A binder for this site on a Holliday junction resolvase, from an unclassified Caudoviricetes virus, faced a mixed chemical problem. Aromatic and aliphatic side chains, which favor burial, lay beside charged and polar groups, which need new partners once they lose their water. The structures and outcomes described here were all computationally predicted and judged at the interface, and none was measured.

Target sequence: MSTRSKSDEQEQYVANYLDGEVTPNSGAGHTKKGDVLVDKFYLVECKTKMQPTTQFTIKKEWLTKLQGQSLAMHRPYTALVFDFGKVGEEYAVIPLQDLKDYIEKLKGEL

Starting nanobody: QVKLQQSGGGLVQPGGSLRLSCAASESVPSNTLMGWYRQAPGNQRELVATIFGETKTQYADSVKGRFTISRDNAKNTVYLQMNNLEPGDTAVYYCNLIVYHLDADDDEYWGQGTQVTVSS

Structure prediction before any mutation:
């Protein structure tokens, strides 16, 4: 199946899972696309593989680009969501600061 | 209608420091995005730093480690502490406030700008 079709499937799955929506035509490359918006605060970048794999390499440039997009779109939170080629088995990469904040919030709820 | 009152800025030698302030005319919700942008002559306005709520900060790569954004919600004020200033930091600095609305368009406010000049 095509790379675009697989990416679209994953993005829609992630959008549904997070109660967000796939980003409409945004930024340069009007007809391209890609990311998921969740409420007013999150910008999510999605990555998948065409075939099942046992490893996934995270490029630093993806994280720096996502931060730049986040700032330009006035979305203070970001996540890189990826899987190993099976849509529905995703993991999220987030800034360590955010994980710390979430841990502190959980402690306050106990 | 929120108004943003900027203060600070001026002329400083390379390696020096300045602190910019931007006060909102009314109380703003804690879940807002405040930030600083800058524009040098002949360039487009570029983002410098943002703060969401009290602690969620982001910085442009060119200022990381030298600039610090902070916020005093009791005074409805955002600050930009600028250390180790370089001639490339010369620009008009603008503060920005985004007030989010879940079921409506967000409100966006801009300050009038403050000149920062880094020169021998």
């Amino acid at each position: 199946m095509s790379t675009r079709s697989k990416s679209d499937e994953q993005e829609q799955y992630v959008a549904n899972y997070l109660d967000g929506e796939v980003t409409p035509n945004s930024g340069a490359g009007h007809t391209k696309k890609g990311d998921v918006l969740v409420d007013k605060f999150y910008l999510v970048e999605c990555k998948t593989k065409m075939q099942p794999t046992t490893q996934f390499t995270i490029k630093k440039e993806w994280l720096t680009k996502l931060q730049g997009q986040s700032l330009a779109m006035h979305r203070p939170y970001t996540a890189l969501v990826f899987d190993f080629g099976k849509v529905g088995e995703e993991y999220a990469v987030i800034p360590l600061q955010d994980l710390k904040d979430y841990i502190e919030k959980l402690k306050g709820e106990l | 209608q929120v108004k943003l009152q900027q203060s600070g800025g001026g002329l400083v030698q390379p390696g020096g420091s300045l602190r910019l302030s931007c006060a909102a005319s009314e109380s703003v919700p804690s879940n807002t995005l405040m930030g600083w942008y800058r524009q040098a002559p002949g360039n487009q306005r570029e983002l410098v730093a943002t703060i969401f709520g009290e602690t969620k900060t982001q910085y442009a790569d060119s200022v990381k480690g030298r600039f610090t954004i902070s916020r005093d919600n009791a005074k409805n004020t955002v600050y930009l502490q600028m250390n180790n200033l370089e001639p490339g930091d010369t620009a008009v600095y603008y503060c920005n406030l985004i007030v989010y609305h879940l079921d409506a368009d967000d409100d966006e406010y801009w300050g009038q700008g403050t000149q920062v000049t880094v020169s021998s």

Numbering runs sequentially along each chain rather than following an antibody scheme. Substitutions always refer to the binder. Each candidate was built on and compared with the reference, the best design up to that point.

## Candidate 1

L33I with Y100E gave weaker computed binding. L33 in CDR1 had rested against target H74, while Y100 in CDR3 had packed on target K40 and F41 and hydrogen-bonded to the H74 backbone. No reliable pose emerged, so lost aromatic packing is only a possible explanation.

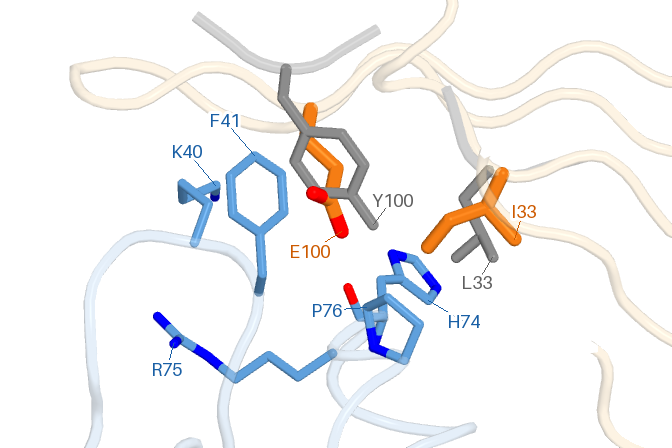
Y100E and L33I near target K40, F41 and H74, with old side chains gray, new ones orange and target residues blue. Only one of the repeated predictions is pictured each time, with dashes for its possible hydrogen bonds; the text goes by what most predictions agree on, which may be fewer bonds.

## Candidate 2

Given L33F, F52T and K56D, the binder became a far looser predicted partner. In CDR2, F52 had covered target F41, P76 and Y77, and K56 had formed a salt bridge with target D98. The new pose was uncertain, but threonine offers less surface, and aspartate would face a like charge.

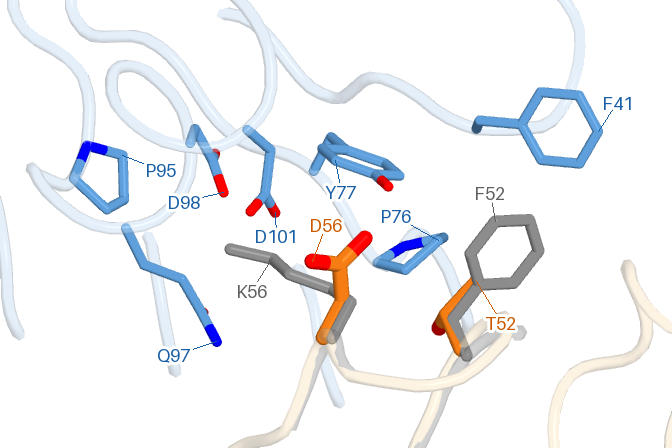
K56D and F52T laid onto the earlier pose, near target F41, P76, Y77 and D98.

## Candidate 3

For L33F with T57L, predicted affinity fell. L33 had packed on target H74, and T57 in CDR2 had only grazed target Q97. Both replacements added bulk, but without a trustworthy pose neither could be blamed.

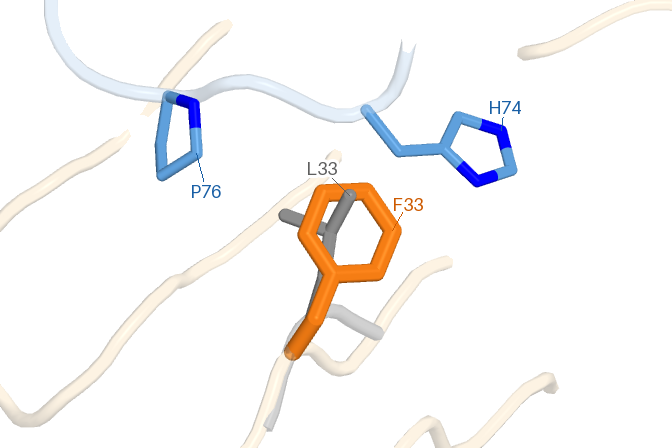
L33F beside target H74 and P76.

## Candidate 4

With N31L and I98Y applied, modelled binding was enhanced. In CDR1, N31 had made no steady contact, whereas leucine packed on target F41, a natural nonpolar pairing. In CDR3, tyrosine kept the contact of I98 with target H74, perhaps offering that ring a broader face. Binder T57 also gained hydrogen bonds to target Q97. Both substitutions entered the reference, with credit undivided.

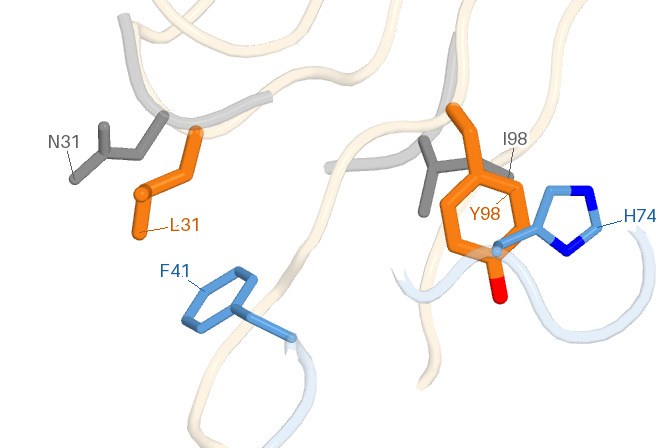
I98Y and N31L with target F41 and H74.

## Candidate 5

According to the prediction, F52Y with Y98I bound far worse than the reference, and the pose was unreliable. Isoleucine had already packed on target H74 in the starting design, so suspicion leaned toward the new hydroxyl at 52, which might fit poorly among target F41, P76 and Y77.

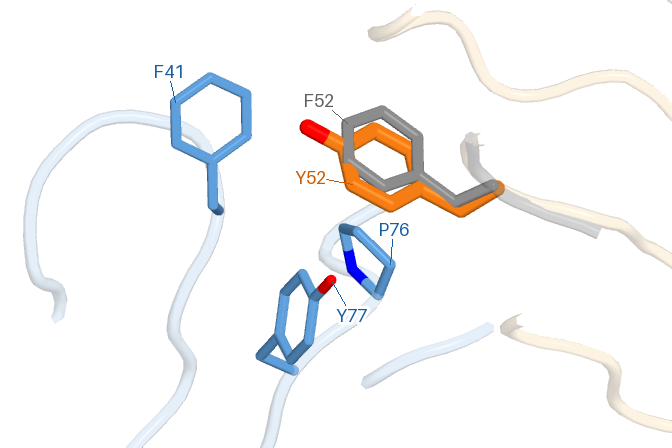
F52Y beside target F41, P76 and Y77.

## Candidate 6

Y98K with L102D gave much weaker computed binding. Lysine scarcely reached target H74, where tyrosine had packed, and aspartate lost the contact of CDR3 residue L102 with target F41. Binder T57 also lost its hydrogen bonds to target Q97. Charged side chains apparently made poor substitutes for these packing surfaces.

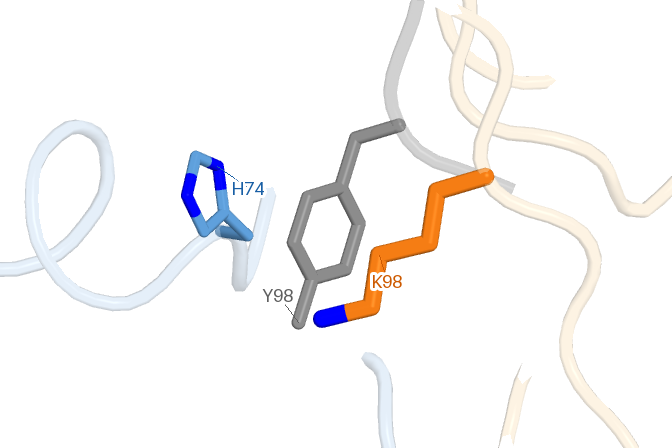
Y98K beside target H74.

## Candidate 7

Carrying F52L, T55Y and K56Y, the binder was expected to be a much looser partner. These CDR2 substitutions removed the ring against target F41, P76 and Y77, the hydroxyl bonded to target D101, and the charge paired with target D98. With no dependable pose, their effects could not be separated.

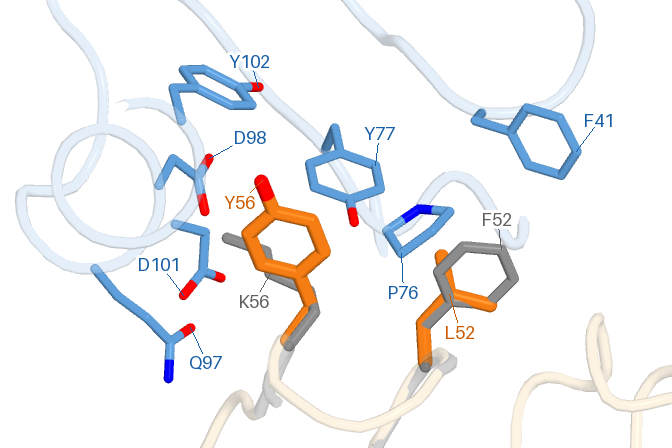
K56Y and F52L laid onto the earlier pose, near target F41, P76, Y77 and D98.

## Candidate 8

For L31Q, T57D and Y59R, predicted affinity stayed about level. Glutamine only brushed target F41, where leucine had packed. Aspartate kept a hydrogen bond to target Q97, though the backbone bond disappeared, and arginine lost the faint touch of CDR2 residue Y59 on target Q67. These contacts seemed dispensable, unless opposing effects cancelled. The reference stood.

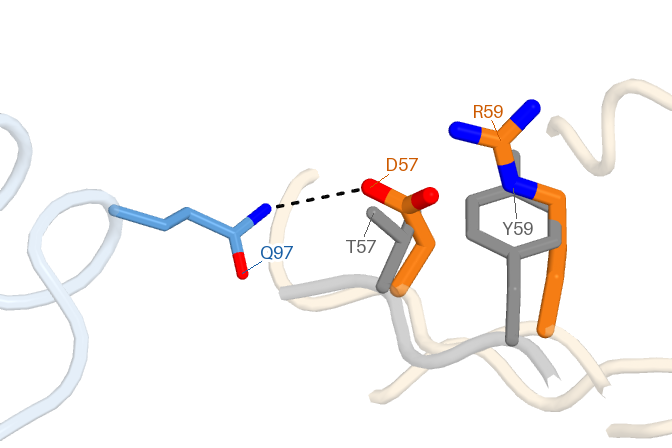
T57D and Y59R, with target Q97.

## Candidate 9

With Y100L alone, modelled binding was reduced. Leucine still packed on target K40 and F41, but lost both the packing on target H74 and the hydrogen bond to its backbone. Nonpolar bulk seemed insufficient here without tyrosine's reach and hydroxyl.

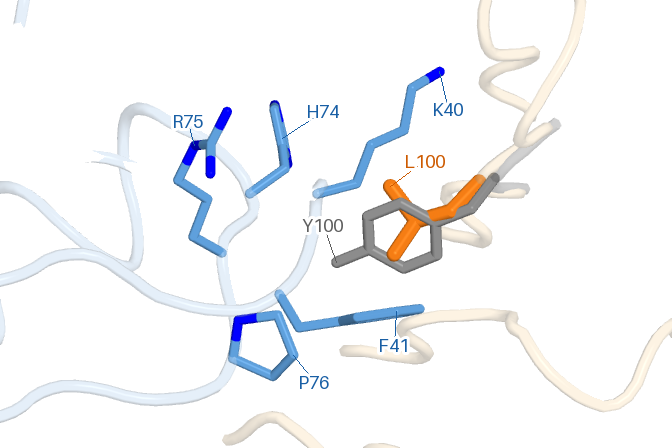
Y100L among target K40, F41 and H74.

## Candidate 10

The prediction had D106Q binding worse than the reference. In CDR3, D106 had packed against target K40 and formed a salt bridge with it. Neutral glutamine barely met that lysine, and binder Y100 lost its K40 contact too. The charge pair may therefore also have positioned the lysine for packing.

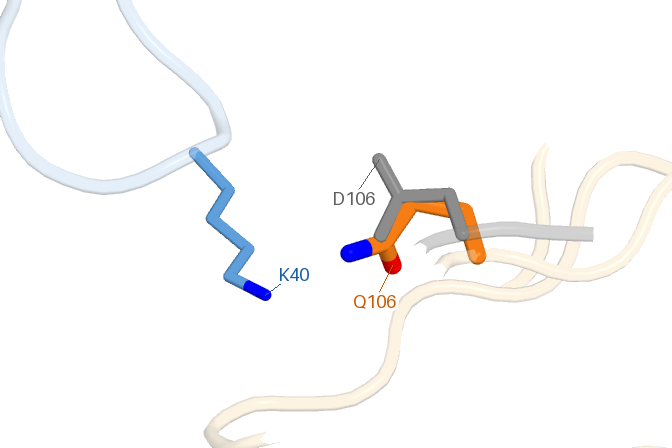
D106Q beside target K40.

## Candidate 11

F52Y, Y98M and D106E together gave far weaker computed binding and no credible pose. They added a hydroxyl near target F41, P76 and Y77, removed the ring against target H74, and lengthened the acid paired with target K40. F52Y again accompanied a large loss, but again had company.

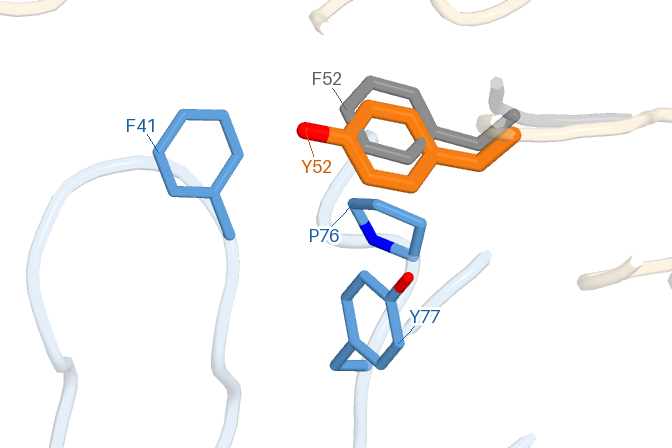
F52Y near target F41, P76 and Y77.

## Candidate 12

With F52N, L102I and D106L built in, the binder was a far looser predicted partner. Asparagine put a polar amide where F52 had packed, isoleucine reshaped a contact with target F41, and leucine could not form the salt bridge to target K40. An uncertain pose left these explanations tentative.

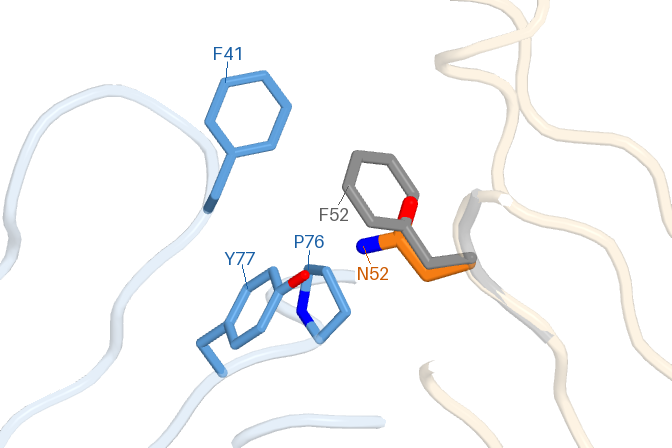
F52N laid onto the earlier pose, near target F41, P76 and Y77.

## Candidate 13

For Y59W with Y100P, predicted affinity dropped. Tryptophan, like tyrosine, merely grazed target Q67. Proline packed on target K40 and F41 but lost the H74 contacts, as leucine had. Binder Q58 also lost hydrogen bonds to target Q67 and the P76 backbone.

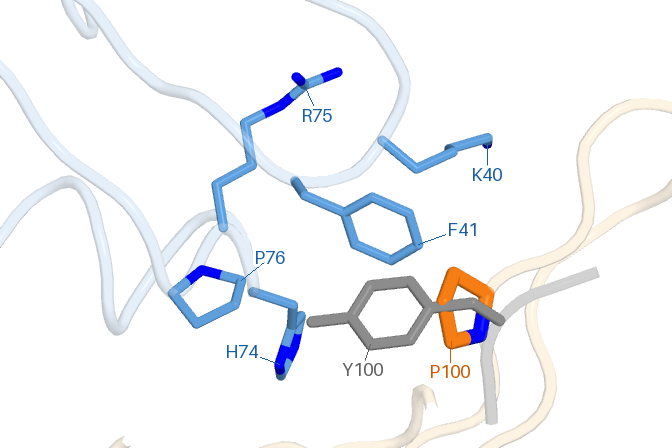
Y100P among target K40, F41 and H74.

## Candidate 14

With T55V and Y100D applied, modelled binding was greatly reduced. Valine lost the hydrogen bonds of T55 to target Q97 and D101, and binder T57 let go of Q97. Aspartate contacted target K40 and formed a salt bridge with target R75, but abandoned F41 and H74. The new charge pair evidently did not repay the combined losses.

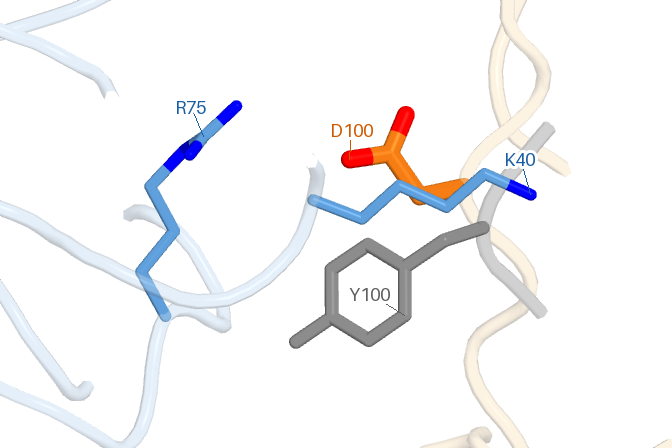
Y100D with target K40 and R75, the old binder laid onto the new pose.

## Candidate 15

According to the prediction, Y59V bound much like the reference, which was retained. The faint contact with target Q67 vanished, as did the backbone hydrogen bond from binder T57 to target Q97. Position 59 appeared peripheral.

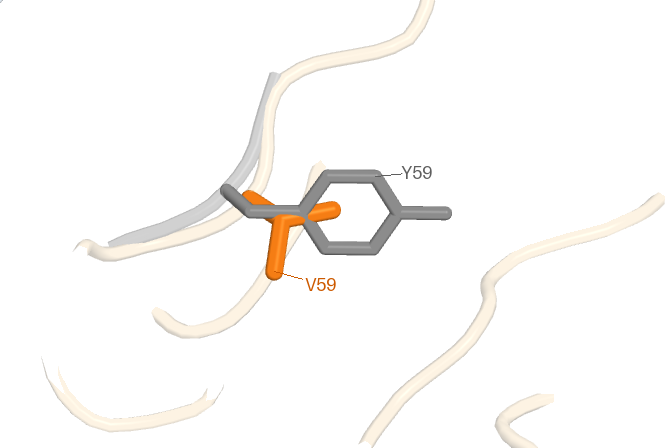
Y59V, with no target residue close enough to be drawn.

## Candidate 16

L31I, D106W and E108D gave much weaker computed binding. Isoleucine preserved the packing on target F41. Tryptophan, however, lost hold of target K40, and the shorter aspartate lost the hydrogen bond from CDR3 residue E108 to target H74. These polar losses were the likelier cause.

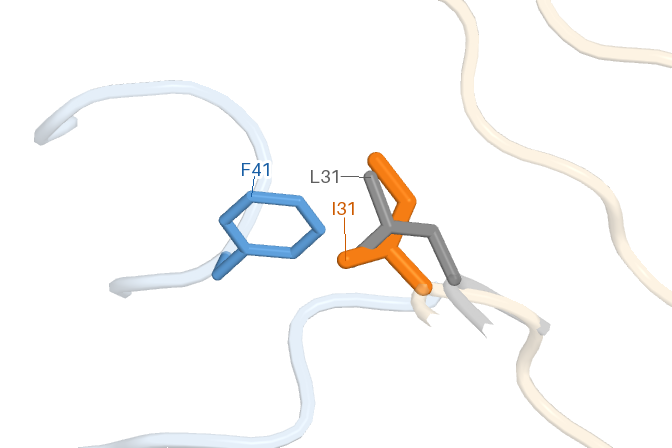
L31I beside target F41.

## Candidate 17

Given L31N, Y98I and A104S, the binder became a looser predicted partner. Asparagine left target F41, isoleucine still packed on target H74, and serine kept the backbone hydrogen bond from CDR3 residue A104 to target K40. Binder T57 lost its bonds to target Q97. This largely mirrored candidate 4, supporting the value of that pair.

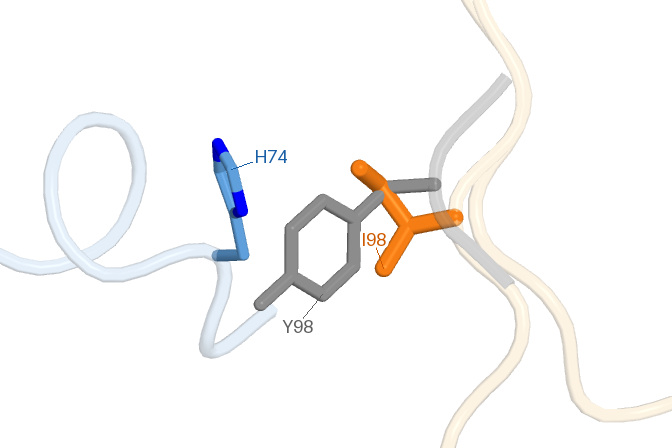
Y98I beside target H74.

## Candidate 18

For L102Y, predicted affinity rose. Leucine had packed on target F41, whereas tyrosine packed on target D39 and K40 and hydrogen-bonded to D39. A ring tipped with a hydroxyl plausibly suited this charged loop, offering both a packing surface and a polar partner. The substitution joined the reference.

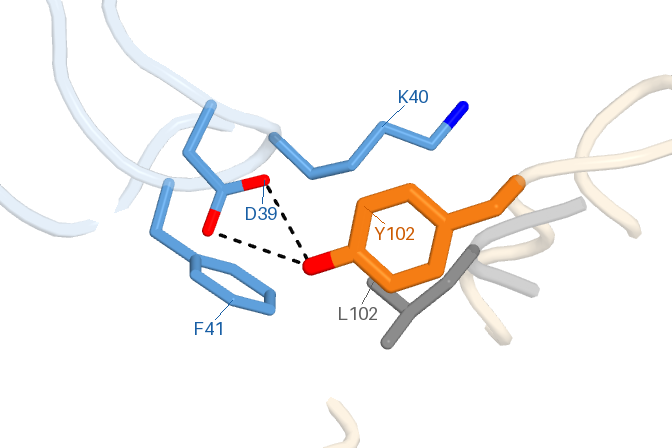
L102Y with target D39, K40 and F41.

## Candidate 19

With T32S, Q58F and D105P applied, modelled binding was enhanced. In the reference, CDR2 residue Q58 only skimmed target Q67, S70 and L71, while phenylalanine packed on Q67 and L71 in that helix. Positions 32 in CDR1 and 105 in CDR3 made no steady contact before or after. The new ring was the likeliest contributor, although effects on loop shape could not be excluded. All three were kept.

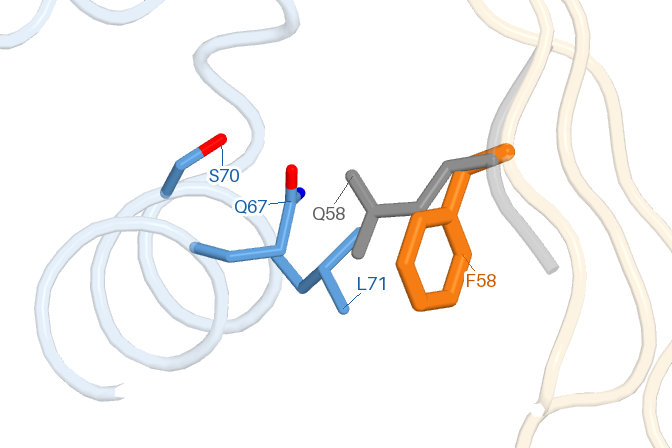
Q58F against target Q67, S70 and L71.

## The resulting design

Candidate 19 was the best overall, combining N31L, T32S, Q58F, I98Y, L102Y and D105P. It had a confidently modelled interface and far better predicted binding than the starting nanobody.

Final sequence: QVKLQQSGGGLVQPGGSLRLSCAASESVPSLSLMGWYRQAPGNQRELVATIFGETKTFYADSVKGRFTISRDNAKNTVYLQMNNLEPGDTAVYYCNLYVYHYDAPDDEYWGQGTQVTVSS

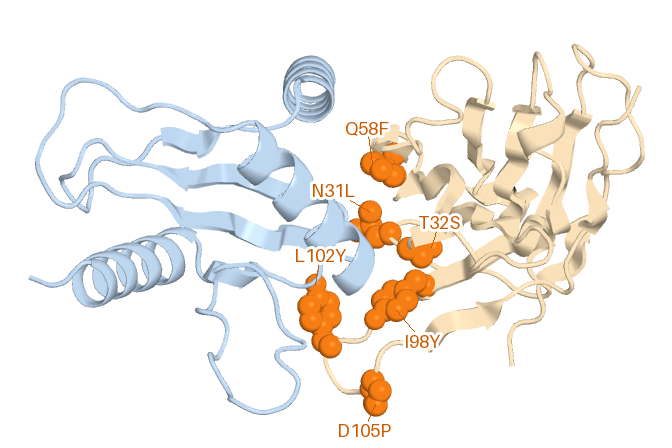
The whole final complex, with the target pale blue, the binder pale orange and side chains that differ from the start as orange spheres.

## What the target wants

The predictions favored aromatic packing supported by specific polar partners. Single substitutions gave the clearest evidence: tyrosine at binder 100 spanning target K40, F41 and the H74 backbone, tyrosine at 102 engaging target D39 and K40, and aspartate at 106 pairing with K40.

Combined substitutions supported F52 against target F41, P76 and Y77, K56 opposite target D98, Y98 on target H74, and F58 on target Q67 and L71. Binder L33 and framework L47 packed on target H74 and L71 respectively, while the backbones of binder T57 and H101 bonded to target Q97 and K40. Position 59 tolerated change, and L31 was not among the final contacts.

The predictions argued against replacing Y100 with smaller or acidic residues and against removing the charge at 106. Every candidate altering L33, F52, T55 or K56 also fared worse, although none tested those positions alone.